Minibinder variants against a bdelloid LRAT domain-containing protein

Target, an LRAT domain-containing protein from Bdelloidea: MDYLPFFLKHFDLNLQPSNSEYIDTDLARSYLYPGAHIATSNPYEHFHHGIVVDVDTPEISIIHLWGPTKETGRIQTTTLPIFLAGDKNLLGKKTRRLYLVNYEDDTLEKQQATVDVAKEMLEKADDIKYDLAKLNCESFACFCRNGQWKSEQIDMLKKILLDNVSEIYGKIKDADESNKRHIVSLLRTIPVDALNSKDRELYDELCRSFM

Starting minibinder: MIKFNFDEFMKLDEEEFKEKALEFVENSKYKDSDRGKILIIMLASDEEFTKEDLELFASFLALILLLN

The predicted pose of the binder on its target:
Amino acid sequence: MDYLPFFLKHFDLNLQPSNSEYIDTDLARSYLYPGAHIATSNPYEHFHHGIVVDVDTPEISIIHLWGPTKETGRIQTTTLPIFLAGDKNLLGKKTRRLYLVNYEDDTLEKQQATVDVAKEMLEKADDIKYDLAKLNCESFACFCRNGQWKSEQIDMLKKILLDNVSEIYGKIKDADESNKRHIVSLLRTIPVDALNSKDRELYDELCRSFM
Amino acid sequence: MIKFNFDEFMKLDEEEFKEKALEFVENSKYKDSDRGKILIIMLASDEEFTKEDLELFASFLALILLLN
């Protein structure tokens, strides 16, 4: 029941996390899998991050956020050799070190969900371009992994809603108007088939009354 | 007890948001629950959050306030 080692290791990912391991590039196919969070760096430089999406292609396919500036970054597909070379090393054919970021309690389902998120963001890149101003390559890769992780944590938080519908109904009329709207917005994100008929009636009234 | 209003929290820059939100959760009855610990760890992350992420966190804080 100790949550700290699990989540503290996750925080270390953003600061060159201790859960990453150096991978010999010649052995990349032995270590990499669809949904793997990879990073690359020269010594004493910032890490560049991406998500592996296909290991059966000749050069291993990766989705990453990349551009010469933050404002021109685009979610795009690349290959492992280009990912490791970076823009300054393409003609010189220098490669940076390859690192695999490990996640505790990882599963094939979580790995597939990471691929699905990365591909969805690639398909929707133009529609989400205003949000890209707050993303970088690390945040994109973590979002793909944490999108599943965040989804699991959000589901755990949503149990508060499901367990307390009657109490919410009784208290919400006295809440701040801004808070009311956003609590109702959370309620709309849950599948109502999980509610008994009494709680479902209260849920429907809450959603109707504050929209 | 820290008073919380969603609209006031969304005016904060990200660093100030995280600081105030952490203080709020750590002073609530949820600080030791599994769900409060999840929020604390997410808010303590050095990761940059989107505006949508911050809105989601603020909505859960509003819920925690209501139920506290």

Every structure and every effect on binding described here is a computational prediction, not a measurement.

1. The first design makes M42->V, A44->W and F60->I in the starting binder. M42 rests on target W149, K150 and Q153, F60 lies against target L157 and L186, and A44 has no steady contact. Judged against the start, the mutations confer diminished predicted binding. No reliable bound arrangement emerges, possibly because the shorter, branched side chains at 42 and 60 cover less nonpolar surface. The start remains the working design.

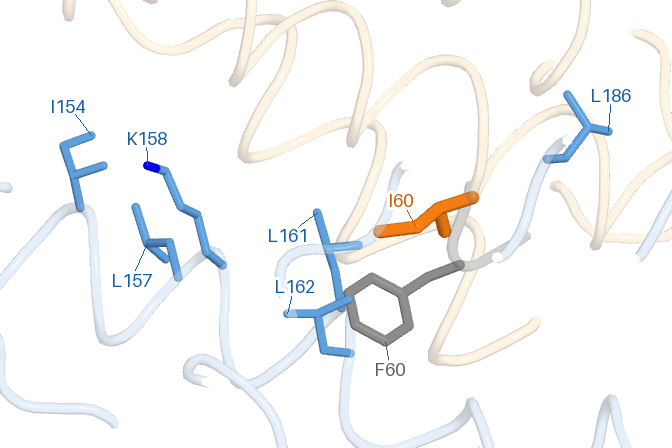
Binder F60->I among target L157, K158, L161 and L186, with the old side chain gray, the new one orange and target residues blue. The close-ups each come from a single predicted structure, whose polar contacts are dashed; the text follows the consensus of the predictions, so the two can differ.

2. This design combines K37->L, I41->Y and A44->F in binder helix 3. K37 grazes target Y3, and the other two have no consistent partner. The variant should bind less tightly than the working design. It cannot be placed on the target with confidence, so contacts do not explain the loss.

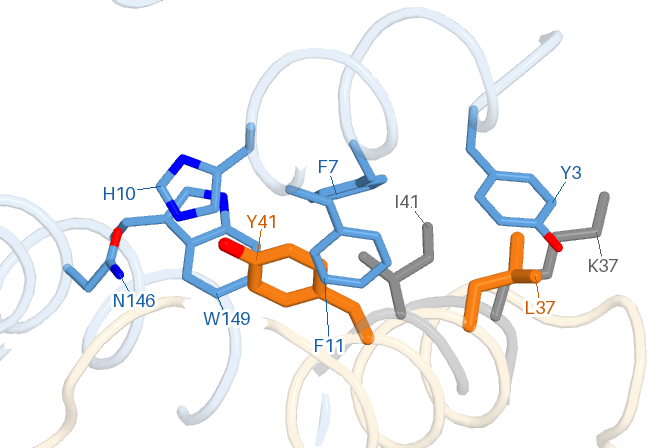
Binder I41->Y and K37->L, overlaid on the earlier pose near target Y3, F7, F11 and W149.

3. The mutations are A44->T, F60->T and L67->E. In binder helix 4, F60 meets target L157 and L186, and L67 meets target N164 and E167; A44 has no steady contact. If these changes are made, binding is likely to be poorer. The complex is uncertain, but threonine may cover the target leucines poorly, and glutamate may be repelled by target E167.

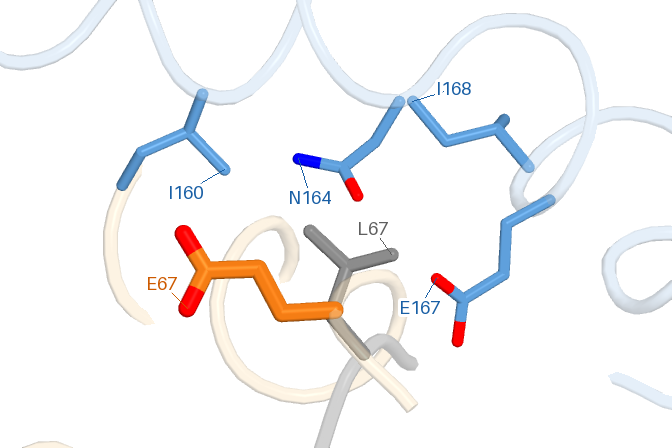
Binder L67->E, overlaid on the earlier pose beside target N164, E167 and I168.

4. This design pairs E26->M in binder helix 2 with L65->N in helix 4. E26 has no lasting contact, and L65 only brushes target N179. The pair is expected to improve binding and gives the new working design. The binder shifts, yet M26 finds no steady partner and N65 still only brushes target N179, leaving the gain unexplained by direct contacts.

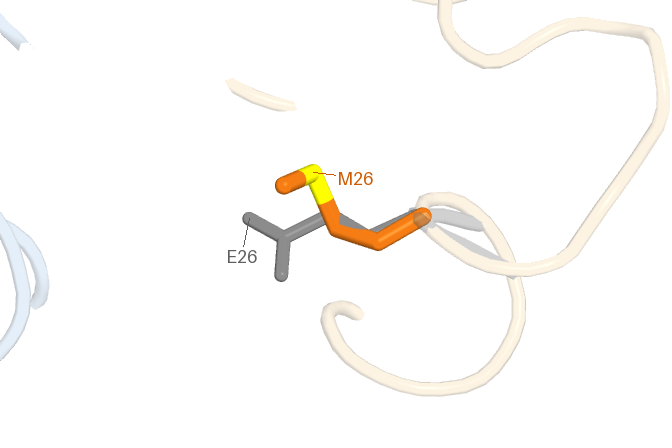
Binder E26->M, with the old binder overlaid on the new pose and no target residue close enough to draw.

5. The mutations are F6->E, D34->V and L56->G. Binder F6 lies against target H182 and hydrogen-bonds through its backbone to target N179. L56 touches target I154, while D34 has no regular partner. The predicted effect, relative to the working design, is to reduce binding greatly. No dependable pose results. Losing two hydrophobic side chains is a plausible cause, and glycine may also destabilize helix 4.

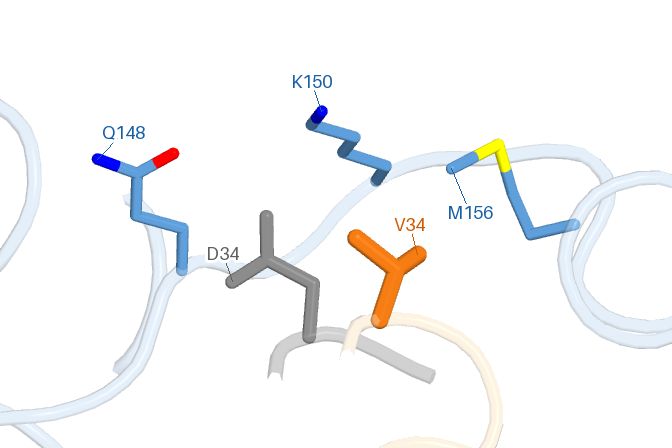
Binder D34->V, overlaid on the earlier pose near target Q148, K150 and M156.

6. This design makes F6->L, K37->A and L66->E. Binder F6 engages target N179 and H182, K37 has no steady contact, and L66 sits among target I168, K171, I172 and I183. Against the working design, the set confers greatly diminished binding in the prediction. The binder's position is unresolved. A charge among three isoleucines is probably costly, although that mutation is not tested alone.

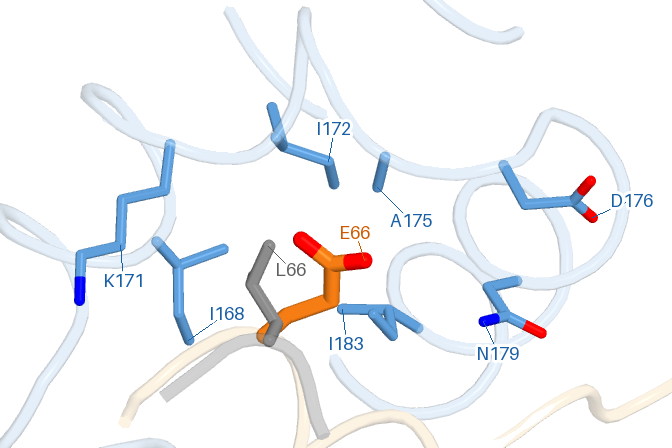
Binder L66->E, overlaid on the earlier pose among target I168, K171, I172 and I183.

7. Here M42->N accompanies A62->M. Binder M42 touches target Q153, and A62 fits against target N179 and I183. The variant should bind far less tightly than the working design. It yields no trustworthy complex. Methionine may be too large for the space alanine occupies, and asparagine at 42 may give up useful nonpolar contact.

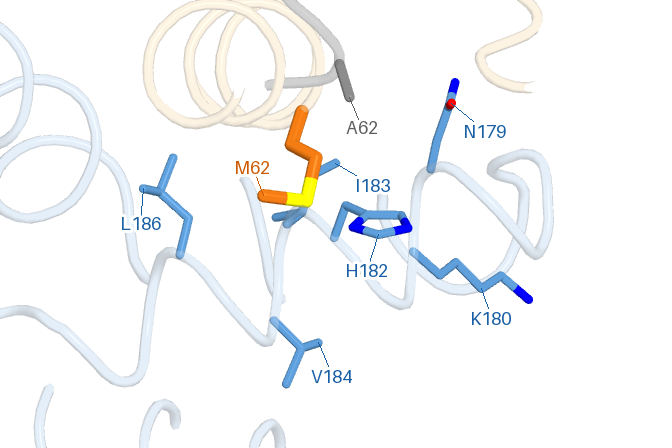
Binder A62->M, overlaid on the earlier pose near target N179, H182, I183 and L186.

8. The single mutation R35->A falls in binder helix 3. R35 hydrogen-bonds to the backbone of target M156 and lies along target M156, K159 and I160. If it is made, binding is likely to be better, and it joins the working design. A35 settles against target L157 and I160 as the binder shifts. Binder D7 adds packing and a backbone hydrogen bond with target S178, and L22 reaches target L4, while I41 leaves target W149. A small nonpolar residue probably lets the helix seat better on this hydrophobic surface, outweighing the lost hydrogen bond.

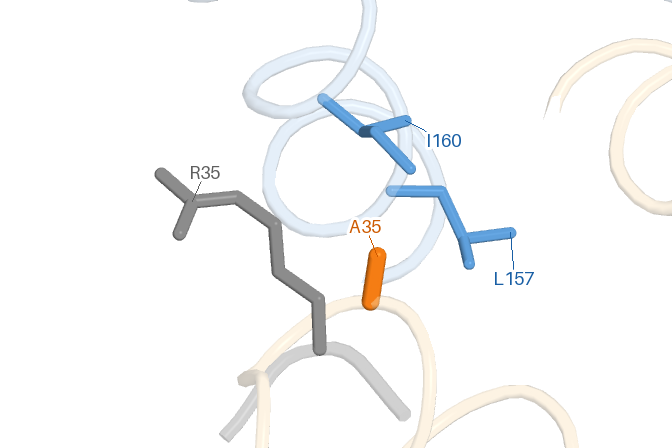
Binder R35->A beside target L157 and I160, with the old binder overlaid on the new pose.

9. This design makes N5->I and D7->Y near the binder's N terminus. N5 hydrogen-bonds to target D176, and D7 bonds to target S178 through both side chain and backbone. The pair is expected to weaken binding sharply. No clear bound pose is found. Isoleucine cannot form side-chain hydrogen bonds and tyrosine is much larger than aspartate, so either may fit this polar patch poorly.

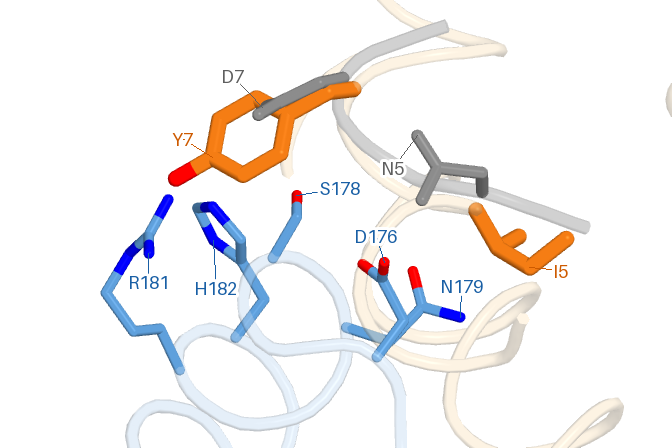
Binder D7->Y and N5->I, overlaid on the earlier pose near target D176, S178 and R181.

10. The mutations E52->N and S59->M lie in binder helix 4, where E52 touches target L132 and S59 touches target L186. What they do to predicted binding is essentially nothing, and neither is kept. N52 forms a backbone-to-backbone hydrogen bond with target E71 and meets target T72 and L132. M59 reaches target L132, H182, S185 and L186, while binder F6 loses contact with target S178. The added contacts bring no evident net benefit.

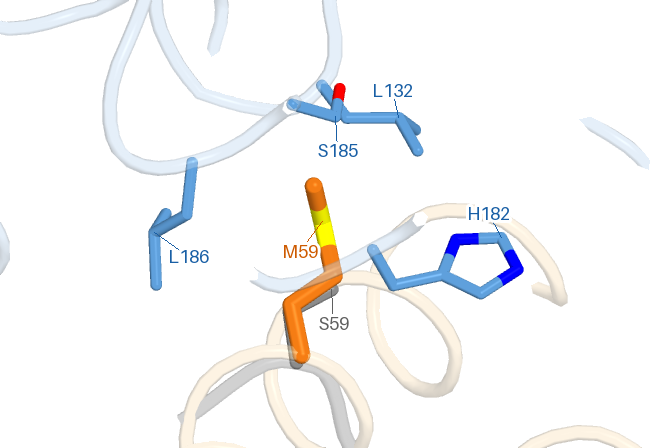
Binder S59->M with target L132, H182, S185 and L186.

11. This design pairs F49->Y with A62->L. F49, in a binder loop, rests on target H46, and A62 meets target N179 and I183. Judged against the working design, the pair confers much diminished predicted binding. Y49 has no steady partner, and L62 adds target H182. The binder moves, breaking the hydrogen bonds from its F4 backbone to target N179 and from its N5 to target D176. Extra bulk at 62 may push the N-terminal segment out of place.

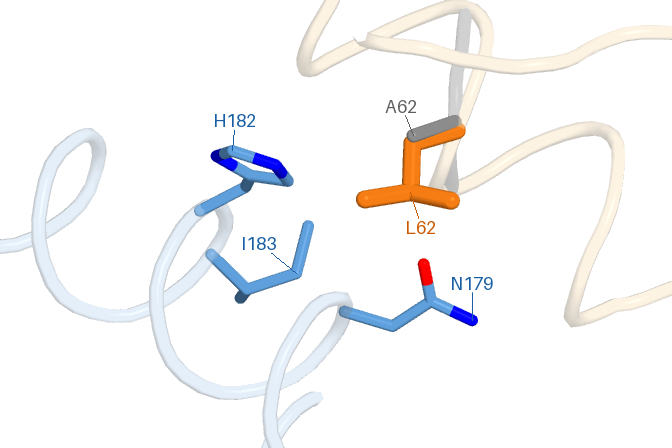
Binder A62->L beside target N179, H182 and I183, with the old binder overlaid on the new pose.

12. The mutations are N5->H, L12->M and K51->L. Of these binder residues, only N5 has a steady contact, its hydrogen bond to target D176. The variant should bind about as well as the working design, which stays unchanged. H5 only skims target D176 and N179, and D7 loses its backbone bond to target S178. M12 grazes target K70, and L51 forms a backbone-to-backbone bond with it. The N5 bond may be dispensable, or gains may offset losses.

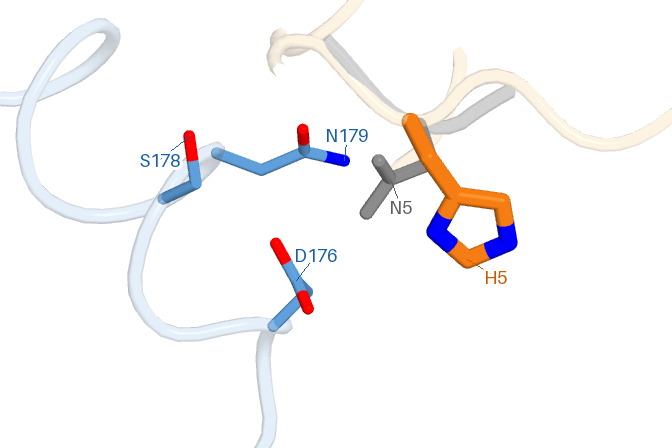
Binder N5->H with target D176, S178 and N179.

13. Here I40->D accompanies L56->A. Binder I40 lies against target F11, and L56 against target A133 and I154. If both mutations are made, binding is likely to be poorer. In the shifted complex, D40 has no stable contact and A56 touches target F6 instead. Binder F60 and L63 gain contacts, while F6, L22 and A35 of the binder lose some. Weaker hydrophobic packing at the mutated sites is a likely cause.

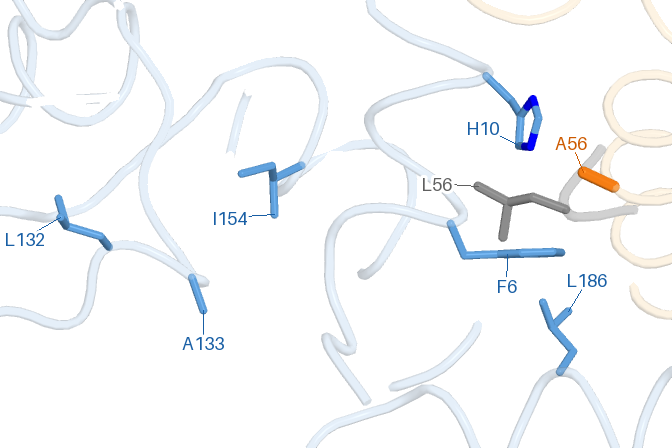
Binder L56->A with target F6, A133 and I154.

14. This design makes I41->S, F49->M and F57->I. Binder I41 touches target F11, L15, E45 and H46, F49 also touches target H46, and F57 has no steady contact. The set is expected to improve binding, and all three enter the working design. None of the new residues holds a target contact. The binder repositions, its M42 gaining target L157 as A35 loses it, and its F6 and L22 leaving target S178 and L4, respectively. Less bulk may permit a better overall fit, but the contacts single out no mutation.

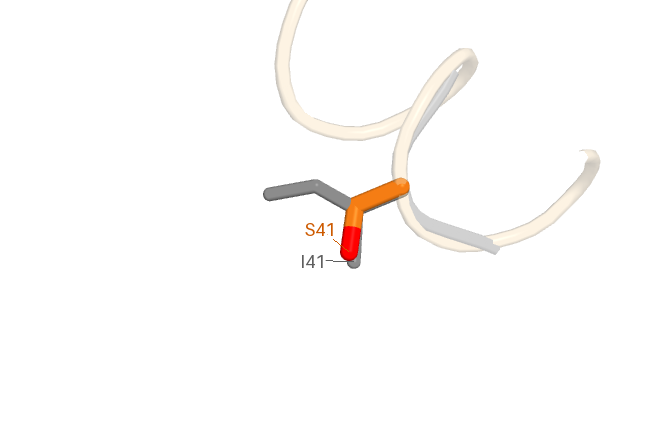
Binder I41->S, with the old binder overlaid on the new pose and no target residue close enough to draw.

15. The mutations are E47->R and L56->M. Binder E47 touches and hydrogen-bonds to target N136, and L56 rests on target I154. The computed effect on binding, relative to the working design, is essentially none, and neither is carried forward. R47 loses target N136 while M56 keeps target I154. A shift brings binder F6 to target S178 and binder D34 to target M156. Methionine seems an adequate substitute for leucine, and the loop's hydrogen bond appears replaceable.

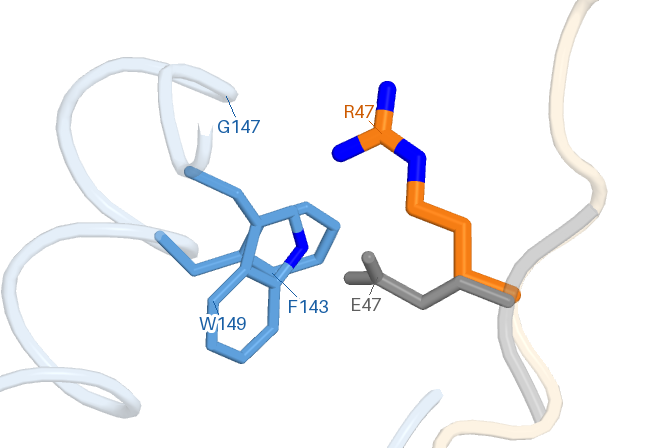
Binder E47->R near target F143, G147 and W149, with the old binder overlaid on the new pose.

16. This design makes A62->L alone, where the binder's alanine meets target N179 and I183. Judged against the working design, it confers greatly diminished predicted binding. L62 again adds target H182, but the binder shifts. The backbones of binder F4 and F6 lose their hydrogen bonds to target N179, and N5 loses its bond to target D176. The leucine is thus enough to cause the drop, probably by wedging the N-terminal segment away, which also fits designs 7 and 11.

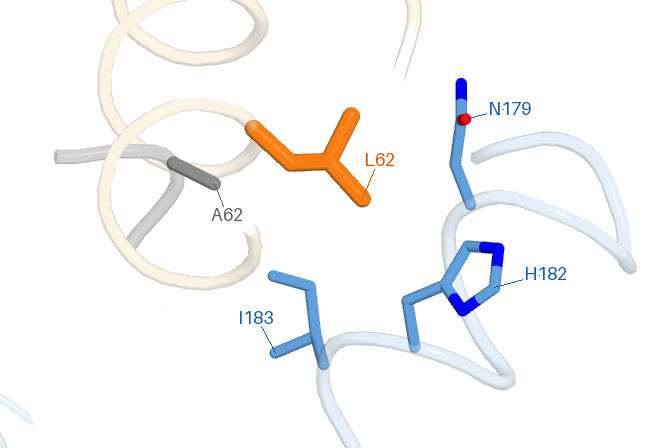
Binder A62->L with target N179, H182 and I183.

17. The mutations are E23->I, I38->W and M42->N. Binder E23 grazes target Y3. I38 and M42 both lie against target Q153 and L157, and I38 also meets target M156. The variant should bind less tightly than the working design. In an altered pose, W38 hydrogen-bonds to target Q153 and contacts target Q153, I154 and L157, and binder D53 gains a salt bridge to target K70. I23 and N42 have no steady partners. Losing the methionine's packing may outweigh the gains.

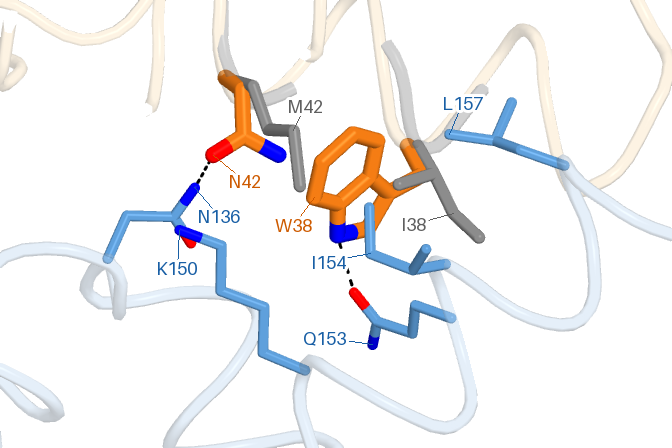
Binder I38->W and M42->N near target Q153, I154 and L157, with the old binder overlaid on the new pose.

18. This design makes F6->L, L39->I and D46->L. Binder F6 engages target N179 and H182, L39 touches target L157, and the D46 backbone hydrogen-bonds to target K70. With these mutations, binding is likely to be much poorer, and they are not kept. L6 retains target H182 but loses the bond to target N179, while I39 and L46 hold no contacts. As the binder shifts, its D7 loses packing and a backbone bond with target S178, and its F60 leaves target K158. Loosening at several sites probably adds up.

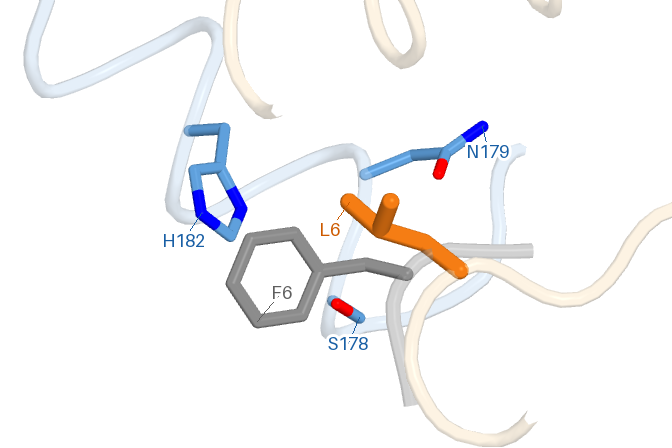
Binder F6->L near target S178, N179 and H182, with the old binder overlaid on the new pose.

The best overall is design 14, which carries E26->M, R35->A, I41->S, F49->M, F57->I and L65->N and is predicted to bind far better than the start.

Its sequence: MIKFNFDEFMKLDEEEFKEKALEFVMNSKYKDSDAGKILISMLASDEEMTKEDLELIASFLALINLLN

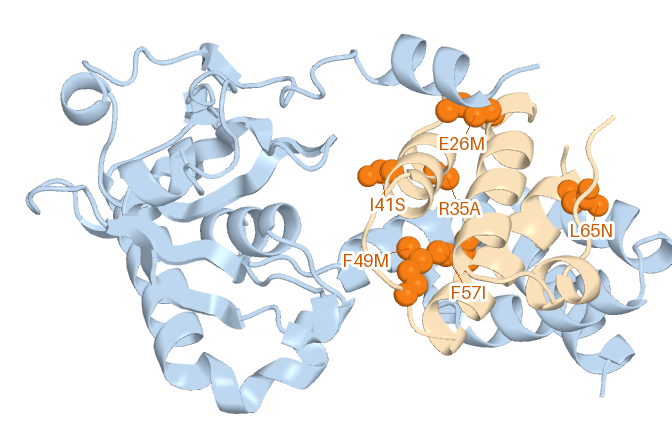
The whole final complex, with the target pale blue, the binder pale orange and side chains that differ from the start as orange spheres.

The predictions favor a hydrophobic face on binder helix 4, where L56, F60, L63 and L66 cover target I154, L157, I160, L161, I168, I172, I183 and L186, and binder L67 lies beside target N164 and E167. Binder I38, L39 and M42 extend this surface around target L157, while binder L22, M26 and I40 meet target F6, F7 and F11. Methionine appears acceptable at 56. Designs that shrink 42, 56 or 60, or put an acid at 40, 66 or 67, are all predicted to bind less well, though each carries several mutations.

Small side chains are favored at binder positions 35 and 62, the two tested singly. Alanine is predicted to do better than arginine at 35 and far better than leucine at 62. Keeping 62 small appears to preserve a polar anchor, in which the backbones of binder F4 and F6 bond to target N179, binder N5 to target D176 and binder D7 to target S178. The results also lean toward retaining phenylalanine at 6 and aspartate at 7, whereas the contacts of binder 41, 47 and 49 seem expendable. Above all, the predictions favor avoiding bulk at 62, charge on the hydrophobic face, and added contacts that come at the expense of the N-terminal hydrogen bonds.